# Fitting a nanobody to FlbT

The nanobody covers a mixed surface on FlbT, a flagellar biosynthesis repressor from Betaproteobacteria. Helices present hydrophobic side chains among charged ones, with strands and loops alongside. All structures and binding outcomes here are computed rather than measured.

Target: MSLKISLKAGERIFVGGAVIQNGPTPCEFLIHNDVPLLREKDILNEDEATSHCRRIQLCVQLMYMDRPNLTGYQKKYAQLVDELLIAAPSTASFVADINHHLAFGEYYHAIKSAKRLVAYEEELIRHAQST

Starting nanobody: QVQLQESGGGLVQAGGSLRLSCAGSGRFFFSRYTAWFRQAPGKEREFVSSIHWFLEEQVYRDSVKGRFTIARDNAANAVYLQMNSLKPEDTAVYYCAALILPPNVLYWGQGTQVTVSS

Predicted starting complex, target first:
Amino acid sequence: MSLKISLKAGERIFVGGAVIQNGPTPCEFLIHNDVPLLREKDILNEDEATSHCRRIQLCVQLMYMDRPNLTGYQKKYAQLVDELLIAAPSTASFVADINHHLAFGEYYHAIKSAKRLVAYEEELIRHAQST
Amino acid sequence: QVQLQESGGGLVQAGGSLRLSCAGSGRFFFSRYTAWFRQAPGKEREFVSSIHWFLEEQVYRDSVKGRFTIARDNAANAVYLQMNSLKPEDTAVYYCAALILPPNVLYWGQGTQVTVSS
């Protein structure tokens, strides 16, 4: 199945390890095969990884974006998840979703699942602050 | 795009200490490694130390092990190099360098002078 990509002027996209930056005018193109991609706006930057679950999301992103260091990221991920499950057992189903996608090598979907975990963490923090 | 700025250099007597800092700015970057290099007049630039930003794994040149410590400062989004027990042979311009993902490009700062007097 082909995926249609539209980029604004100057917009960047990560495709299969390459960073593509569009020129001064909008463009469209098709991706005819199933490749991992991330838009610049969807990438968590390192200075934004300010919470435990955001560190988990960043770790999953790095498994995808920095394959030579995959083993190191897998070990760190296991550590962060173990700490999370001890501190907030209610996160277990979110972690299971991430782990499912990681087990099948579906890193883009794992990143999306990690974003849901981050959203859940924000809800927990809001509830704690309201008491 | 990515900009690196060193600070903390200066003149110090042998046996003294200095702390260098490397601050980076820019978007769409994941610092894989931040490193310090140094270059004395008439010599080639040489590796001093590095740290992997996320994994925090550290590497040191043998001649600085035990005297220098590299670490990440998350609050300042910076990397620092603590230099203790300084020797005249540590005199050099010290450069911060970052290996950024993507597209896996090496960026350099402008350098800061460290002078160790005997």

Numbering is sequential along each chain, not by an antibody scheme. Swaps are always in the binder, whose binding loops are CDR1, CDR2 and CDR3. Each mutant is built on and compared with the running best, initially the starting nanobody.

## 1. S31I, T34M, W53T

Problem: In CDR1, S31 makes a backbone hydrogen bond to target E46, while T34 has no stable contact. CDR2's W53 lies against E46 and hydrogen-bonds to it. Do S31I, T34M and W53T favour predicted binding or disfavour it?

Solution: They favour it, and are carried forward. T53 keeps the hydrogen bond, I31 only grazes target E46, and M34 stays uninvolved. A small hydroxyl side chain seems sufficient at 53, though the contacts do not explain the gain.

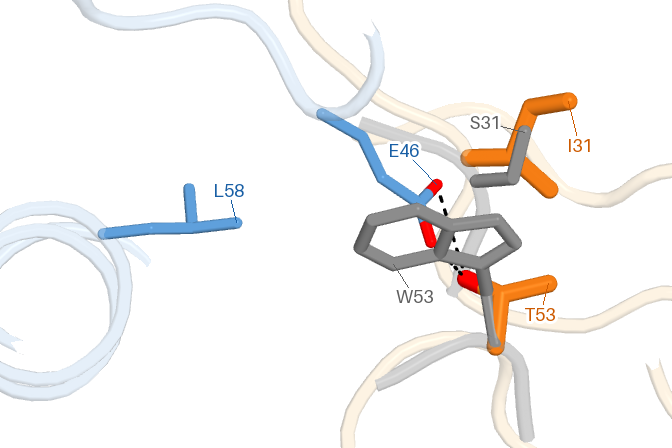
W53T and S31I near target E46 and L58, with old side chains gray, new ones orange and target residues blue. In every panel, a dashed line is a polar contact in that particular model; the text follows the consensus of the predictions, so the two can differ.

## 2. L101V

Problem: CDR3's L101 rests against target D66. Is predicted binding worse or better with L101V?

Solution: Neither, so the running best stays. V101 still meets target D66, while the pose shifts and binder R27 gains contacts with target G10, R12 and E40. The shorter side chain appears tolerated.

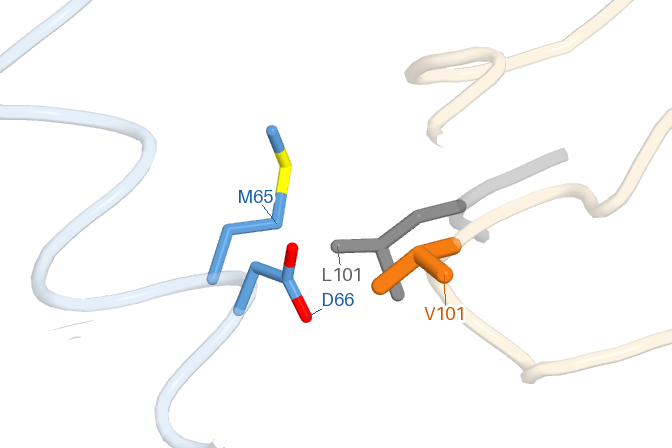
L101V beside target M65 and D66.

## 3. I31R, Y33F, F54V

Problem: CDR1's I31 and Y33 graze target E46 and N69, respectively. CDR2's F54 nestles among target L58, C59, L62, Y73 and K76. Do I31R, Y33F and F54V reduce predicted affinity?

Solution: Yes, it seems to decrease. R31 gains a salt bridge to target E46, F33 has no lasting contact, and V54 reaches only target L62 and Y73. Lost hydrophobic packing may outweigh the new charge pair.

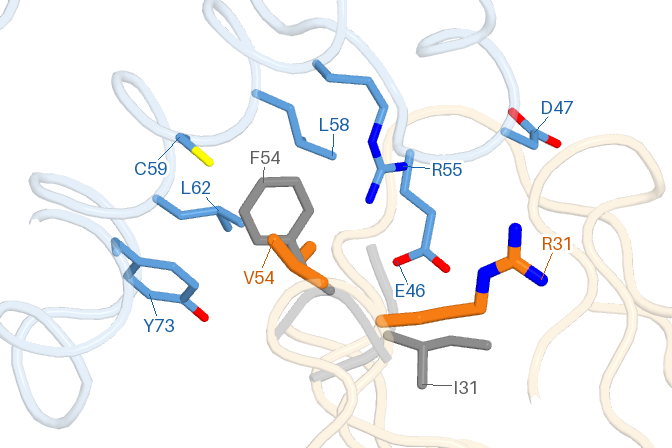
F54V and I31R with target E46, L58, L62 and Y73.

## 4. R32L, P102Q

Problem: CDR1's R32 forms a salt bridge with target D66, and CDR3's P102 lies on target F14 and V19. Do R32L and P102Q favour modelled binding or disfavour it?

Solution: They favour it, and both are kept. L32 packs against target L62 and D66, while Q102 has no steady partner. Hydrophobic contact may suit position 32 better than a salt bridge, although neither swap is tested alone.

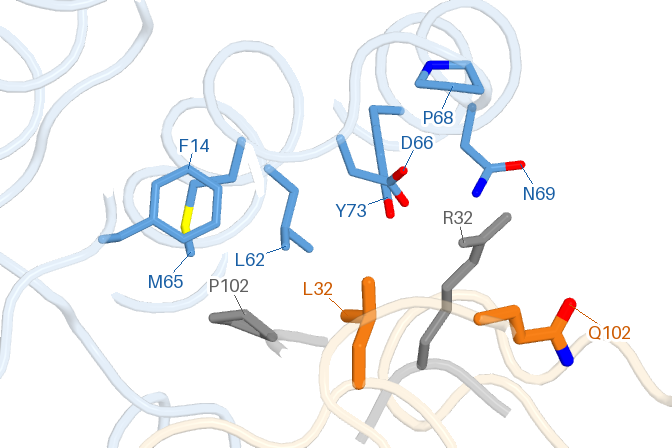
R32L and P102Q with target F14, L62 and D66.

## 5. L55D, I100T, L101Y

Problem: CDR2's L55 touches target G72 and Y73. In CDR3, I100 meets target V19, and L101 meets target G17 and D66. Is predicted binding worse or better with L55D, I100T and L101Y?

Solution: Far worse. No reliable pose emerges, so the new contacts are unknown. Making two hydrophobic contact residues polar could be costly, as could tyrosine's bulk.

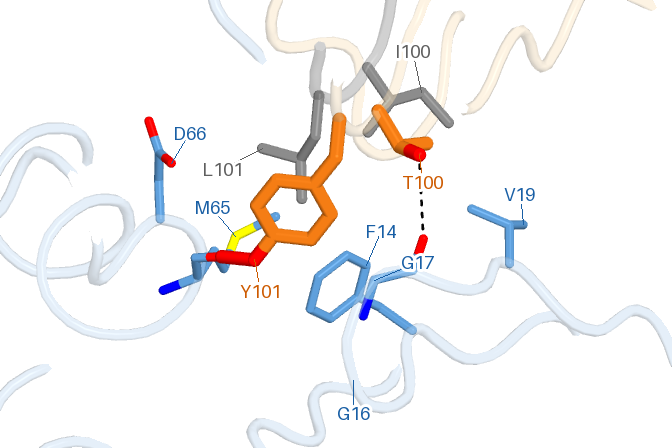
L101Y and I100T near target G17, V19 and D66.

## 6. F29L, F54V

Problem: CDR1's F29 touches target R12, V19 and E40, while F54 sits against the target's helices. Do F29L and F54V reduce computed affinity?

Solution: Yes, it appears to fall. L29 leaves target V19 but gains other contacts, including a backbone hydrogen bond to target R12. V54 picks up target E46 but loses C59, Y73 and K76, suggesting that valine is too small here.

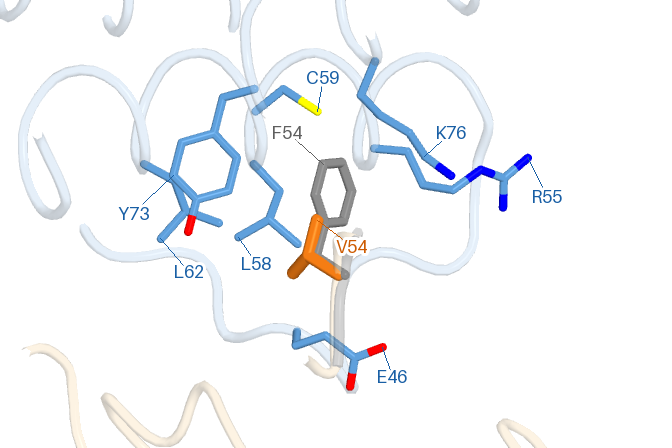
F54V among target L58, C59, L62, Y73 and K76.

## 7. F28T, F30I

Problem: In CDR1, F28 brushes target N45, and F30 rests on target I43, L62 and M65. Do F28T and F30I favour predicted binding or disfavour it?

Solution: Neither, it seems, and they are not kept. T28 hydrogen-bonds to target D47. I30 touches target F14, V19, I43 and M65, with a backbone hydrogen bond to N45. One set of hydrophobic contacts may simply replace another.

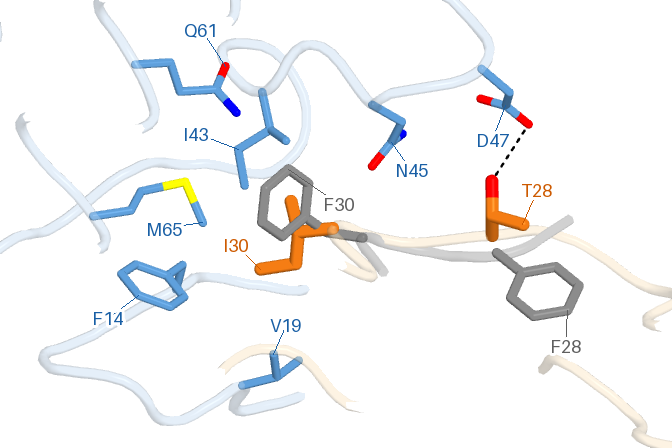
F30I and F28T with target I43, N45, D47 and M65.

## 8. Y33T, V105N

Problem: Y33 now hydrogen-bonds to target N69, while CDR3's V105 has no regular target contact. Is modelled binding worse or better with Y33T and V105N?

Solution: Much worse. Neither new residue engages the target steadily, and binder L32, I100 and L101 lose contact with target L62, V19 and G17, respectively. The old residues may help hold the loops in shape.

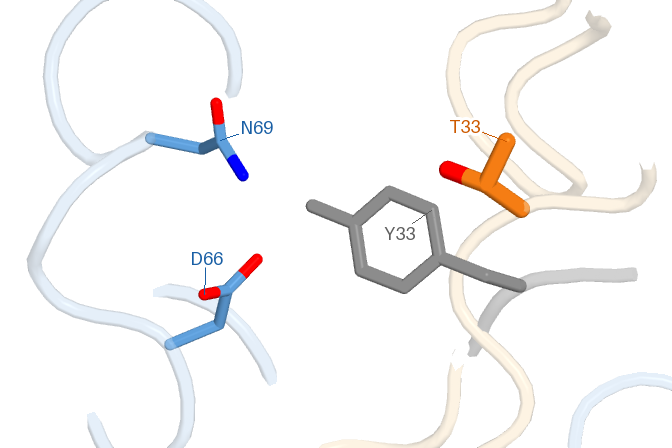
Y33T near target D66 and N69.

## 9. F29L, T53V, F54V

Problem: F29 contacts target R12, V19 and E40, T53 touches target E46, and F54 occupies the helical patch. Do F29L, T53V and F54V reduce expected affinity?

Solution: Yes, it seems to drop. V53 still touches target E46, but L29 trades target V19 for N45, and V54 loses target C59 and K76. Binder Y33 also loses its hydrogen bond. Removing either aromatic ring could be responsible.

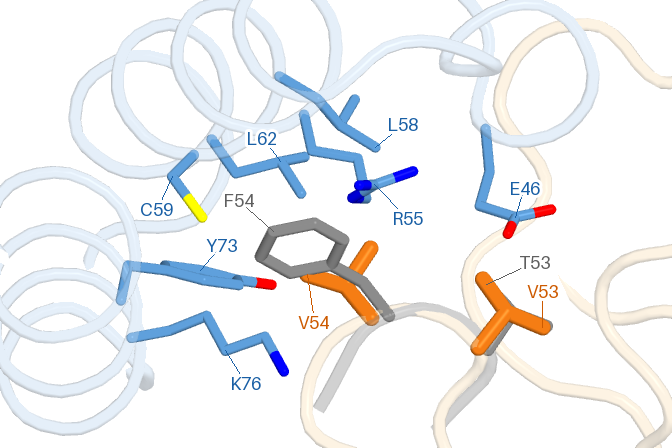
F54V and T53V with target E46, C59, L62 and K76.

## 10. H52M, L55F, I100T

Problem: CDR2's H52 lies against target Y73 and hydrogen-bonds to it. L55 touches target G72 and Y73, and I100 touches target V19. Do H52M, L55F and I100T favour predicted binding or disfavour it?

Solution: They strongly disfavour it. The nanobody cannot be placed with confidence, so contacts offer no explanation. Methionine probably cannot replace histidine's hydrogen bond, but any of these swaps could contribute.

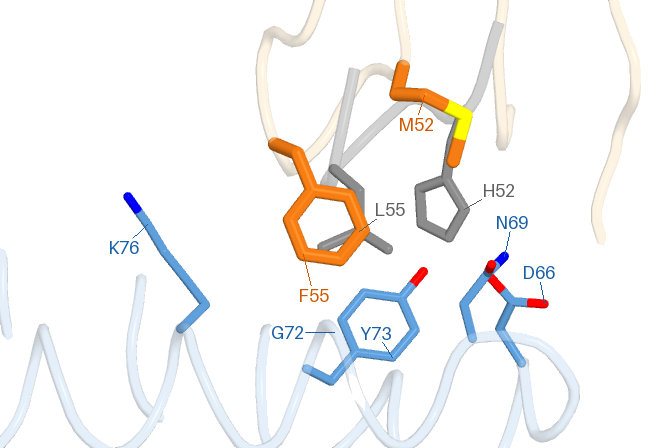
L55F and H52M near target G72 and Y73.

## 11. I31L, Y33H, T53R

Problem: I31 has no stable partner, Y33 hydrogen-bonds to target N69, and T53 rests on target E46. Is computed binding worse or better with I31L, Y33H and T53R?

Solution: About the same, so the running best stands. R53 forms a salt bridge with target E46, while L31 and H33 make no lasting contact and binder L32 leaves target D66. Gains and losses may cancel.

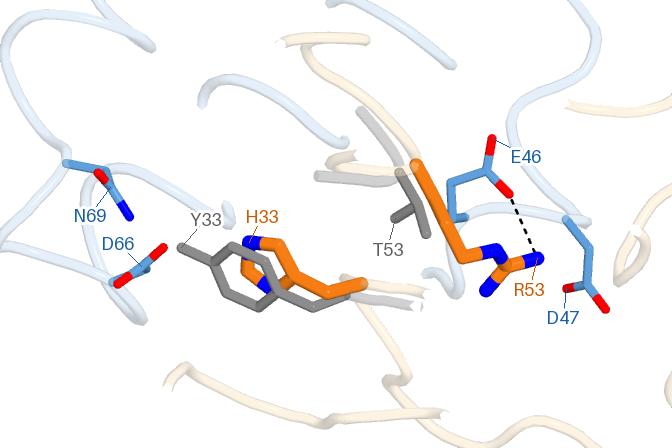
T53R and Y33H with target E46, D66 and N69.

## 12. L32F

Problem: L32 touches target L62 and D66. Does L32F reduce predicted affinity?

Solution: No, it seems to increase, and this mutant becomes the running best. F32 reaches target L58, L62 and M65, probably covering this hydrophobic surface more fully. Its neighbours adjust: binder R27 gains a salt bridge to target D47, F30 trades target M65 for R12, and F29 loses contacts.

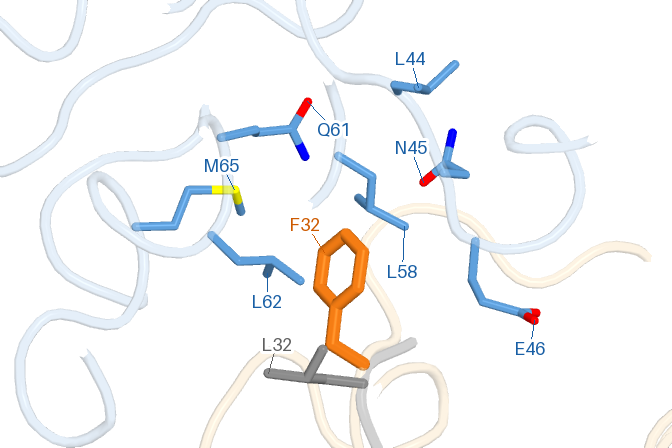
L32F against target L58, L62 and M65.

## 13. H52Y, L101W, N104I

Problem: H52 hydrogen-bonds to target Y73, and L101 now touches target F14, M65 and D66. CDR3's N104 hydrogen-bonds to the backbone of target G17. Do H52Y, L101W and N104I favour modelled binding or disfavour it?

Solution: They disfavour it heavily, leaving no trustworthy pose to inspect. The larger rings may crowd the interface, and isoleucine's side chain cannot form hydrogen bonds.

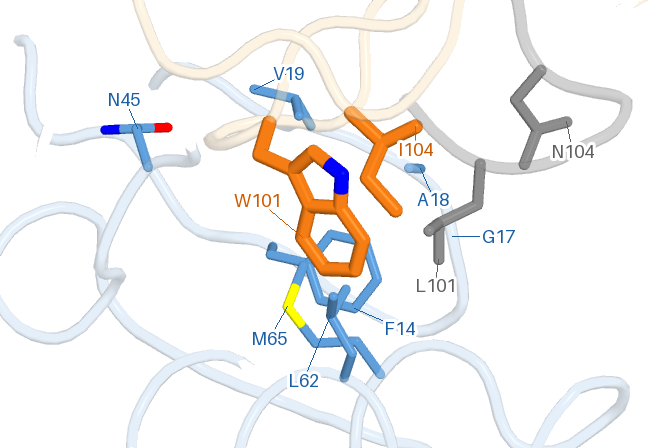
L101W and N104I, laid onto the earlier design's pose, near target F14, G17 and M65.

## 14. Y33F, F54L

Problem: Y33 now hydrogen-bonds to target D66, and F54 contacts target R55, L58, C59, L62 and K76. Is predicted binding worse or better with Y33F and F54L?

Solution: Far worse. F33 has no steady contact, L54 touches only target L58, C59 and Y73, and binder R27 loses its bridge to target D47. Both the missing hydroxyl at 33 and the missing ring at 54 may matter.

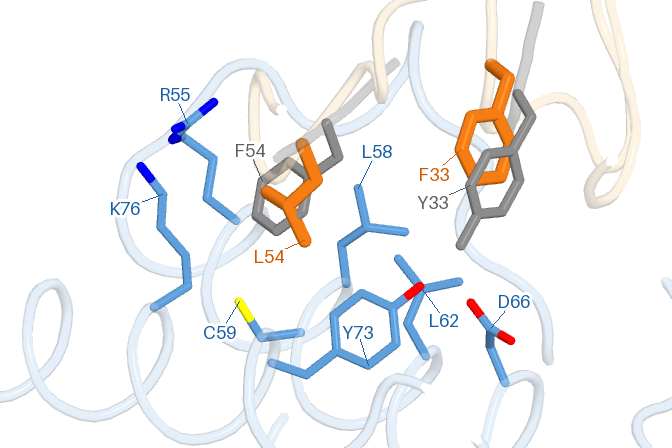
F54L and Y33F with target L58, C59, D66 and Y73.

## 15. T53L, F54L

Problem: T53 sits against target E46, beside F54 on the helical patch. Do T53L and F54L reduce computed affinity?

Solution: Yes, it seems to decrease. L53 keeps its contact, but L54 loses target R55 and K76, and binder E57 loses a hydrogen bond to target N69. Leucine apparently cannot span the patch as phenylalanine does.

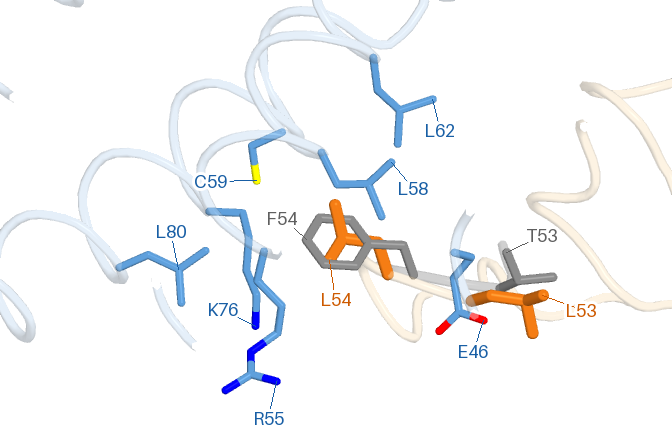
F54L and T53L with target E46, R55, L58 and K76.

## 16. F29L, I100F

Problem: F29 now only skims target R12 and N45, while I100 lies on target F14 and V19. Do F29L and I100F favour predicted binding or disfavour it?

Solution: They sharply disfavour it. L29 meets target R12 and F100 keeps the same partners, which explains little. The cost may be indirect, since binder R27 loses target D47 and E48, and binder F30 loses target E40.

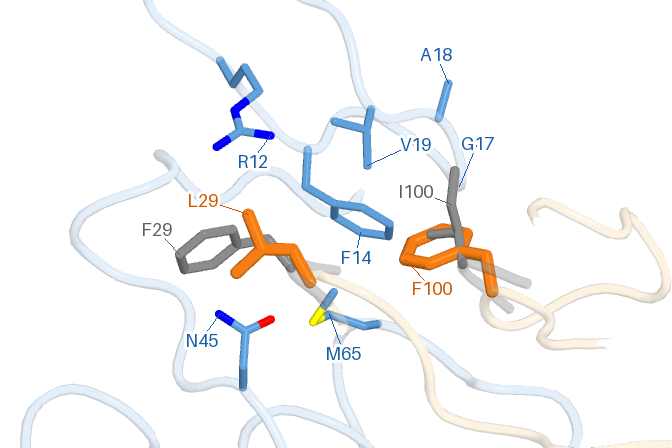
I100F and F29L with target R12, F14 and V19.

## What FlbT wants from a binder

The overall best is mutant 12, carrying S31I, R32F, T34M, W53T and P102Q. Its predicted binding is far better than the starting nanobody's, and its interface is modelled with confidence.

Final nanobody: QVQLQESGGGLVQAGGSLRLSCAGSGRFFFIFYMAWFRQAPGKEREFVSSIHTFLEEQVYRDSVKGRFTIARDNAANAVYLQMNSLKPEDTAVYYCAALILQPNVLYWGQGTQVTVSS

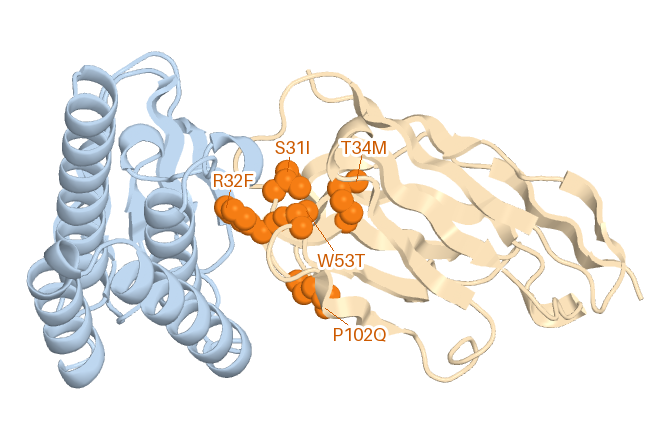
The final complex, with the target pale blue, the binder pale orange and side chains that differ from the start as orange spheres.

The predictions favour phenylalanine at binder positions 32 and 54, covering the hydrophobic patch around target L58 and L62. Only the gain from L32F is isolated, but every mutant that shrinks F54 fares worse. Hydrophobic side chains at binder 30, 55, 100 and 101 extend the interface.

Around this core, the model places polar partners. Binder Y33, H52 and N104 hydrogen-bond to target D66, Y73 and G17, respectively. Binder R27 pairs with target D47 and E48, and the binder's framework R72 pairs with target E46. Threonine appears sufficient at binder 53.

The predictions argue against trading packing for an extra salt bridge, and for leaving binder H52, L55 and I100 alone. Mutants with large rings at 101, or with phenylalanine or threonine at 33, also fare poorly, as do those with F29L. These cautions all rest on combined swaps, so each position's share remains uncertain.